# Minibinder mutations against a bacterial DUF5615 domain-containing protein

The starting design was a 69-residue minibinder that lay against a bacterial DUF5615 domain-containing protein using two strands and a long helix. All structures and outcomes here were computed, with no affinity measurements behind them.

Target sequence: MKFLIDECLHTSLVAVAQDHGHDCFHINWLGLSGETDWDLMPRIVAEDFTFVTNNARDFRKLYAKEALHAGLVIIVPQVLPALQRELFLATLDELANRNDLVNEVIEMTIEDGEAILTRYALPE

Starting design: QVSFTKEFANGLIVRIIYRSPGYQKYVKEHKEELREALRDRQIIRKLEKQPGGKEKAEAFKAMRKKKKQ

Folding the sequences together gives this model.
């Protein structure tokens, strides 16, 4: 898969993806830092990136309007890089079992100290 | 909705939830078509980057349309 890591997520996620046999880029490394969500979305679709972000609300809305996409990963905000990497590793393990995310979303959240992976179709 | 718990090698325990209403129906009826569409789009984009790629991409699109009918 080809991941694009959002500006607010740690750059160490790139190495995690690469170590598991995926292509991966960080927004800072592509010169896309500071782009608005609506300006970034056409680039994501044009390159068929699987996008990884902590901005659930805005990107769910954008992806709900996108008829065909390579998938969206949402990782809960407000976690240290070590836990962020572990949540991303859980995402990669789920994808290894079903090796695509076309028109789907994976959300990694933490509720009452419990890590939760939620997977669903979008658009439905 | 399906949920279960998985323990990872690093000791992380994750609850996994498939939330889509009718997610199993979605996978059965639509996912394969979406996979093919995404694969075809990626092929078309690779062809378009080559010399004479616009003609190659149009030939591929015509072939795929014919095969599906």
């Amino acid at each position: 898969m080809k991941f694009l890591i959002d500006e607010c997520l740690h750059t160490s996620l790139v190495a995690v993806a690469q170590d598991h046999g995926h292509d991966c880029f960080h927004i800072n490394w592509l010169g896309l830092s500071g782009e608005t969500d609506w300006d970034l979305m056409p680039r994501i679709v044009a390159e068929d990136f699987t996008f990884v972000t902590n901005n659930a609300r805005d990107f769910r809305k954008l992806y709900a309007k996108e008829a065909l996409h390579a998938g969206l990963v949402i990782i809960v905000p407000q976690v240290l890089p070590a836990l962020q990497r572990e949540l991303f590793l859980a995402t990669l393990d789920e994808l290894a079992n079903r090796n695509d995310l076309v028109n789907e979303v994976i959300e990694m959240t933490i509720e009452d100290g419990e890590a939760i992976l939620t997977r669903y179709a979008l658009p439905e | 909705q399906v949920s279960f718990t998985k323990e990872f090698a690093n000791g992380l325990i994750v609850r996994i939830i498939y939330r889509s209403p009718g997610y199993q129906k979605y996978v059965k009826e639509h996912k394969e078509e979406l996979r093919e569409a995404l694969r075809d789009r990626q092929i078309i984009r690779k062809l378009e980057k080559q010399p004479g790629g616009k003609e190659k991409a149009e030939a591929f699109k015509a072939m795929r349309k014919k095969k599906k009918q």

The binder's second strand paired with the target strand running from A115 to A121, while its first strand rested against target A90 and D93. Its first helix crossed target D100, V102 and E104, then reached L68 and D48. Each mutant was made from the running best and compared with it.

## The strand pairing and the adjoining helix

The first mutant combined R to A at position 19 with Y to H at position 26. Binder R19, in the loop after the second strand, had touched target T118 and shared backbone hydrogen bonds with R119. Binder Y26, in the first helix, had contacted target E104 and A121 and hydrogen-bonded to the V102 backbone. The mutant was far superior by the score and became the running best. A19 kept the backbone pairing and met target Y120, while H26 retained the old contacts, reached N103 and added a hydrogen bond to E104. Smaller side chains may have allowed a closer fit, though neither mutation was tested alone.

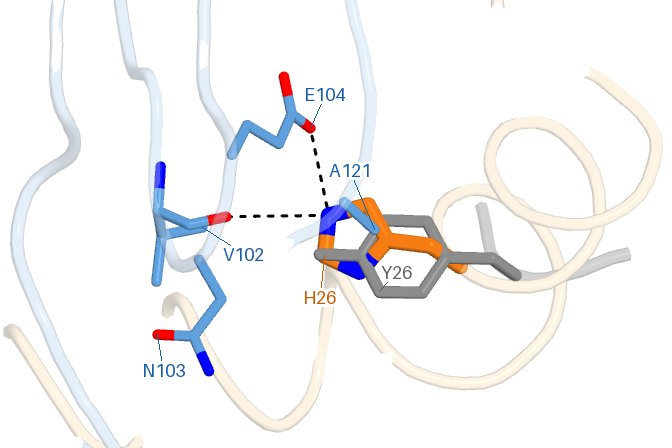
Y to H at position 26, with the old side chain in gray, the new one in orange and target V102, N103, E104 and A121 in blue. The close-ups each come from a single predicted structure, whose polar contacts are dashed; only those that persist from model to model count as bonds in the text.

Next came I to V at position 16 and L to M at position 34. Binder I16, in the second strand, had leaned on target L117, and helical L34 on target L68, V102 and N103. This pair was inferior by the score. M34 kept the same partners, but V16 only grazed L117, and binder K6 lost its salt bridge to target D93. Thinner nonpolar packing was one possible cause.

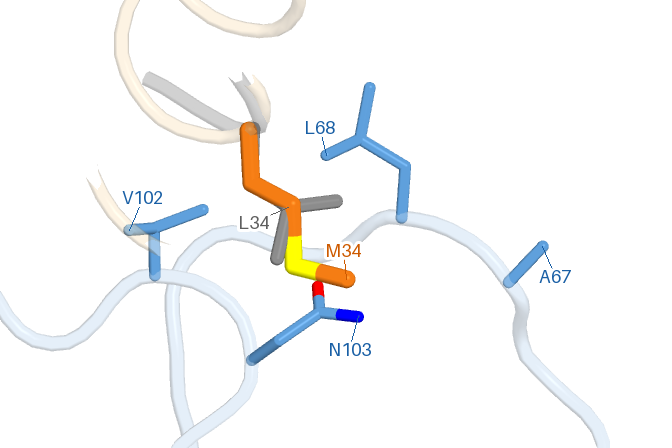
L to M at position 34, beside target L68, V102 and N103.

Another mutant changed I to L at position 17, where the binder touched target I116 and T118 and paired with the backbone of L117 and R119. By the score, it was inferior. L17 preserved those contacts, although binder V14 lost touch with target I116. Isoleucine's branching near the backbone may have suited the strand better.

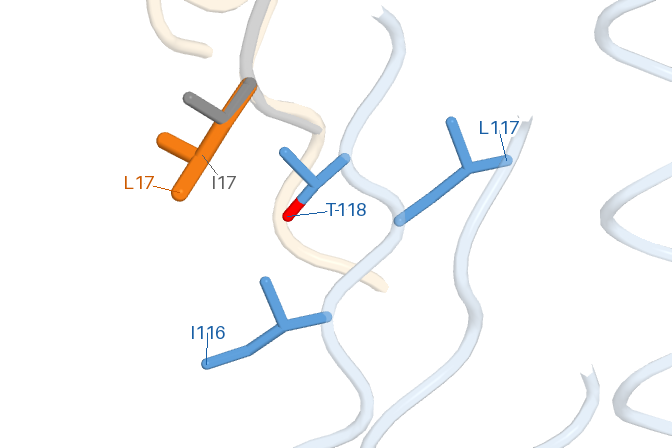
I to L at position 17, against target I116, L117 and T118.

Y to D at position 18 replaced a strand residue that hydrogen-bonded to target E94 and lay against E94 and R119. The result was inferior by the score. D18 scarcely reached R119, and binder V14 and R15 also lost contacts. The short acid probably could not replace the ring, and may have been repelled by E94.

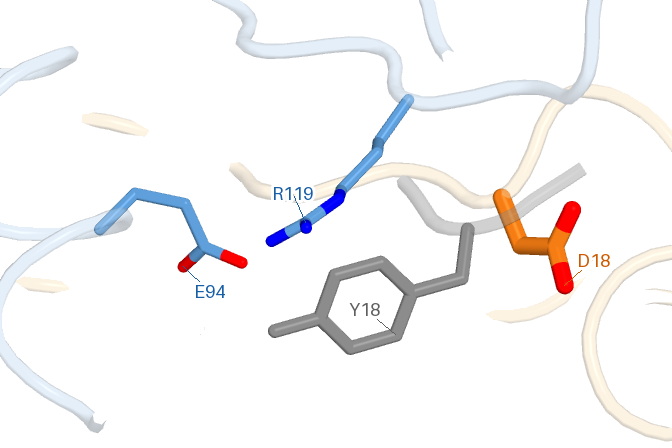
Y to D at position 18, with target E94 and R119.

Earlier in that strand, L to S at position 12 altered a residue resting on target E86. It proved inferior by the score. S12 made only faint contact, and the salt bridge from binder K6 to target D93 disappeared. Serine was likely too small to cover this surface.

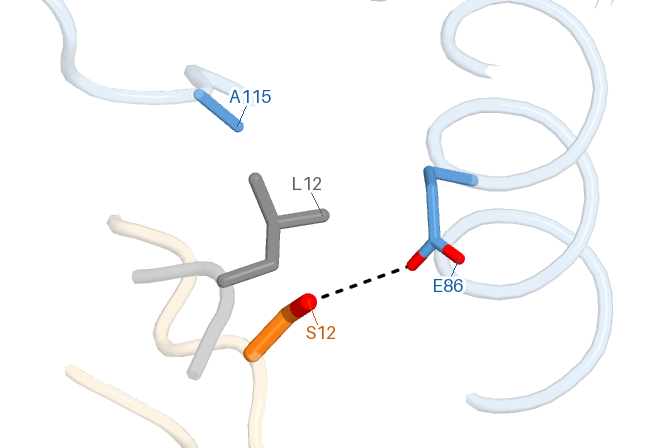
L to S at position 12, near target E86 and A115.

A to E at position 19 was paired with K to A at position 66. Binder A19 had paired with target R119 and touched Y120, whereas K66, in the second helix, had no lasting target contact. The mutant was inferior by the score. E19 kept both interactions and A66 gained none, so the contacts did not explain the result.

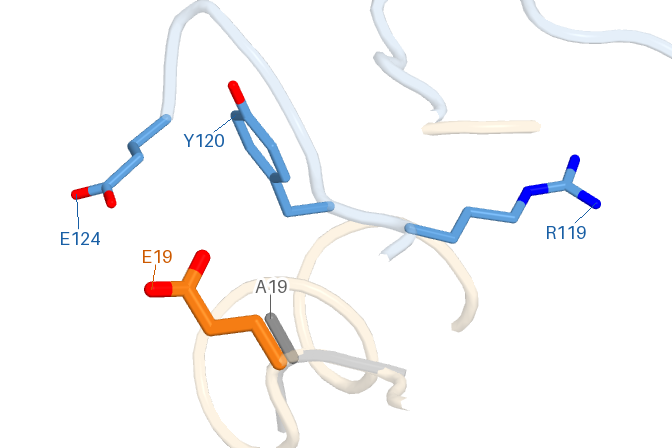
A to E at position 19, with target R119, Y120 and E124.

Two strand neighbors then changed together, I to V at position 17 and Y to F at position 18. Binder I17 had contacted target I116 and T118, and Y18 had contacted E94 and R119. Together they were inferior by the score. V17 kept only its backbone bonds, F18 lacked the hydroxyl that had bonded to E94, and binder A19 lost its pairing with target R119. Either mutation could have loosened the strand.

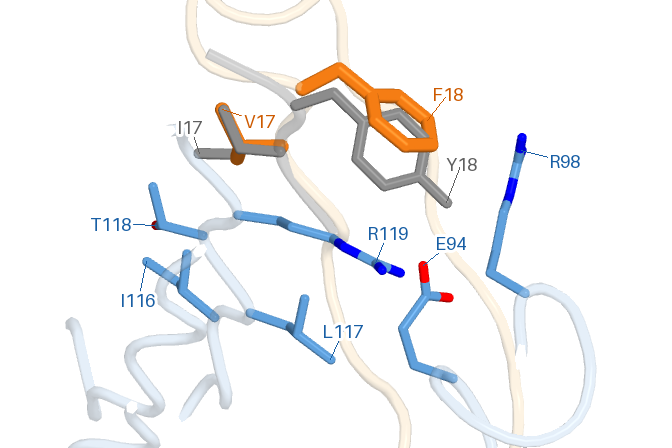
I to V at position 17 and Y to F at position 18, with target E94, I116, T118 and R119.

## The helix across the target's loops

One helix mutant carried Y to M at position 23 and R to K at position 41. Binder Y23 had touched target E104, R119 and Y120, hydrogen-bonding to R119. Binder R41 had formed a salt bridge with target D48 and contacted L68, including a hydrogen bond to its backbone. The mutant was far inferior by the score. M23 made no persistent contact, while K41 kept the bridge but traded L68 for the target V45 backbone. Losing the tyrosine may have unseated the start of the helix, since binder H26 also lost contacts, but the two effects were not separated.

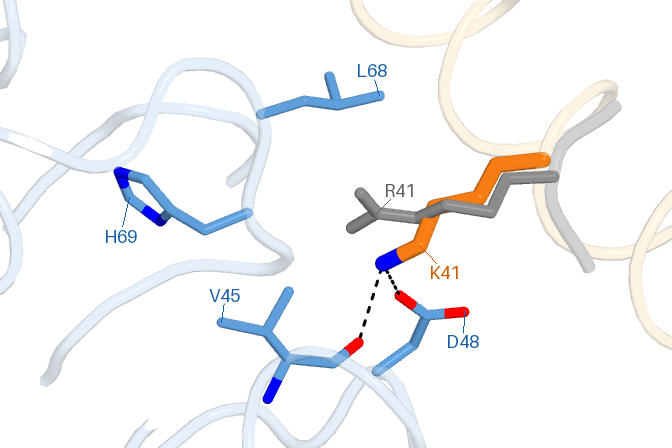
R to K at position 41, among target V45, D48 and L68.

R to K at position 35 swapped the binder's salt-bridge partner for target D100. The mutant was about level by the score and was not kept. K35 held the bridge and lay against target D100 and V102, suggesting that either positive side chain served.

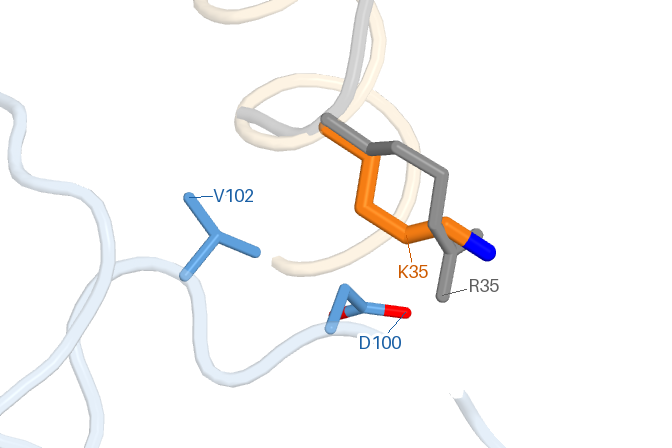
R to K at position 35, beside target D100 and V102.

V to A at position 27 trimmed a helix residue with no regular target contact. It came out inferior by the score. A27 made no such contact either, but binder A19 lost target Y120, so the effect may have been indirect, through the binder's own packing.

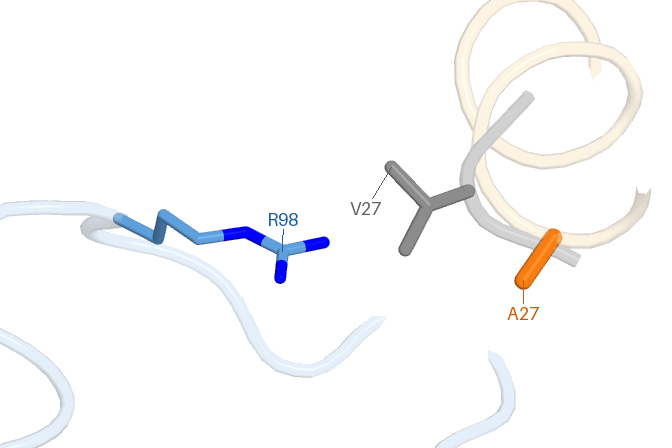
V to A at position 27, with target R98.

F to V at position 8 came with L to A at position 38. Binder F8, in the first strand, had covered target A90 and D93, while L38 sat among target D48, L68, A70 and V102. The combination was far inferior by the score. V8 kept its partners, but A38 merely brushed D48 and L68, and binder H26 lost its bond to the target V102 backbone. A gap beneath the helix was a plausible cause, although V8 may have contributed.

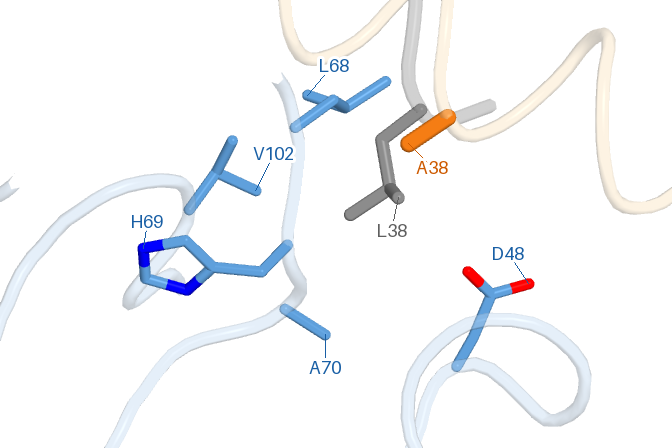
L to A at position 38, facing target D48, L68, A70 and V102.

## The N-terminus, the strands and the helix face

Q to N at position 1 shortened the binder's first residue, which had no sustained contact with the target. This mutant was superior by the score and became the running best. N1 also stayed clear of the target, leaving the gain unexplained by contacts.

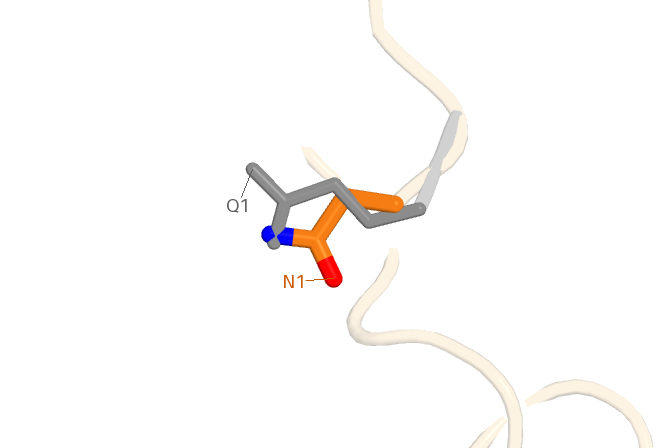
Q to N at position 1, with no target residue near enough to draw.

L to F at position 12 was combined with R to M at position 41. Binder L12 had touched target E86, and R41 had engaged D48 and L68. The pair was roughly even by the score and was set aside. F12 spread over target L83, E86, L87 and A115, whereas M41 lost the salt bridge and hydrogen bond and hardly met L68. A gain in packing may have offset a polar loss, or both may have mattered little.

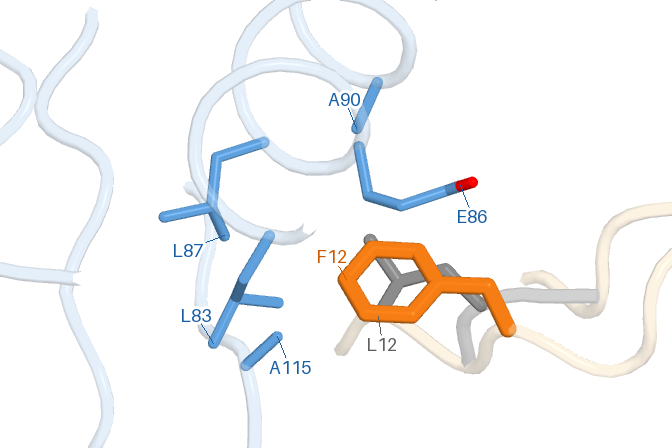
L to F at position 12, against target L83, E86, L87 and A115.

Another pairing joined N to V at position 10 and H to R at position 26. Binder N10, in the turn between the strands, had skimmed target E86, while H26 had engaged target V102, N103, E104 and A121. By the score, this was far inferior. V10 settled against E86, but R26 had no stable contact, and binder A19 lost its backbone pairing. Long, flexible arginine may have fitted poorly where both rings had sat, though the change in the turn could also have mattered.

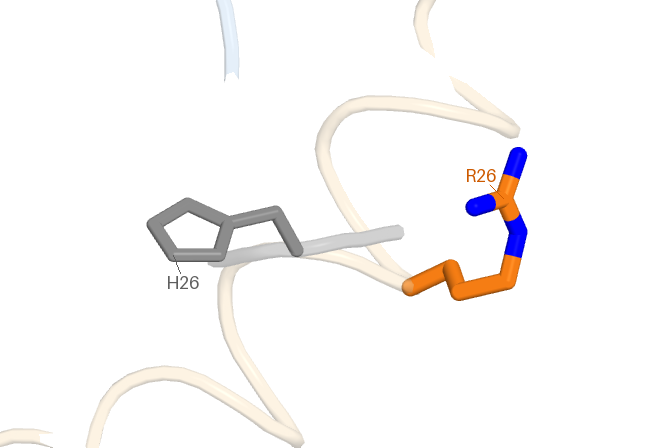
H to R at position 26, with the old binder laid onto the new pose and no target residue near enough to draw.

The strands then received F to L at position 8 and R to M at position 15. Binder F8 had rested on target A90 and D93, and R15 had touched target E114 and paired with the backbone of A115 and L117. The mutant was superior by the score and took over as the running best. L8 kept its partners, and M15 kept the pairing without touching E114. Neither the ring nor the charge seemed necessary, but the contacts offered no clear reason for the gain.

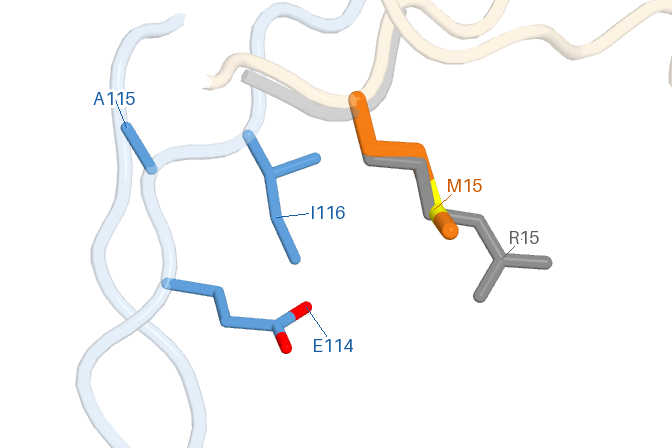
R to M at position 15, beside target E114, A115 and I116.

In the helix, L to T at position 34 changed the residue nestled against target L68, V102 and N103. It was far inferior by the score. T34 only glanced against those residues, and binder H26 and K31 lost hydrogen bonds to the target backbone at V102 and D100, respectively. Threonine, smaller, more polar and less suited to a helix, probably left this nonpolar patch poorly filled.

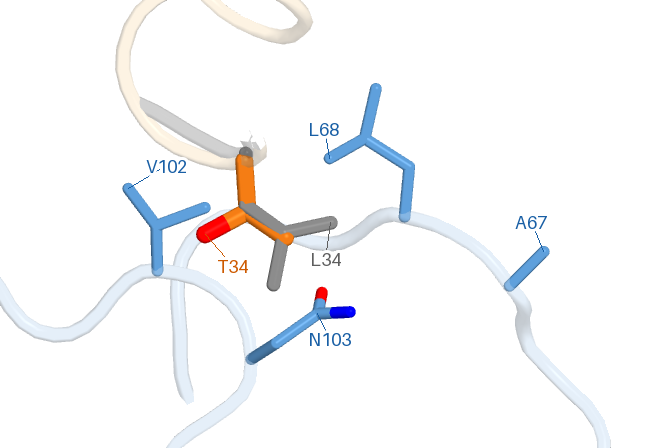
L to T at position 34, with target L68, V102 and N103.

## What the target favored

The overall best design carried five mutations: Q to N at position 1, F to L at position 8, R to M at position 15, R to A at position 19 and Y to H at position 26. It was far superior to the start by the score, with a confidently predicted interface.

Final design: NVSFTKELANGLIVMIIYASPGYQKHVKEHKEELREALRDRQIIRKLEKQPGGKEKAEAFKAMRKKKKQ

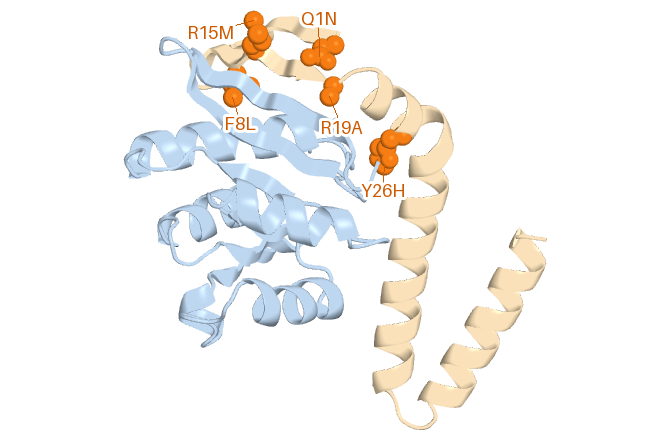
The final complex, with the target in pale blue, the binder in pale orange and the side chains that differ from the start as orange spheres.

The predictions favored a binder strand paired with target A115 to R119, carrying I17 against I116 and T118, Y18 bonded to E94, and a sizable nonpolar side chain at position 12 over E86. Binder L8, I16, M15 and A19 also belonged to the favored arrangement, though they were only ever varied alongside other positions.

Along the helix, the predictions favored rings at binder positions 23 and 26 near target E104, and leucines at positions 34 and 38 over L68 and V102, with the clearest evidence at position 34. Positive side chains on the binder matched the target's acidic loops: R or K at position 35 faced D100, and the retained R41 and R45 faced D48.

The predictions argued against small or polar replacements at binder positions 12 and 34, aspartate at 18, leucine at 17 and alanine at 27. With less certainty, because they came in pairs, they also disfavored methionine at 23, arginine at 26 and alanine at 38.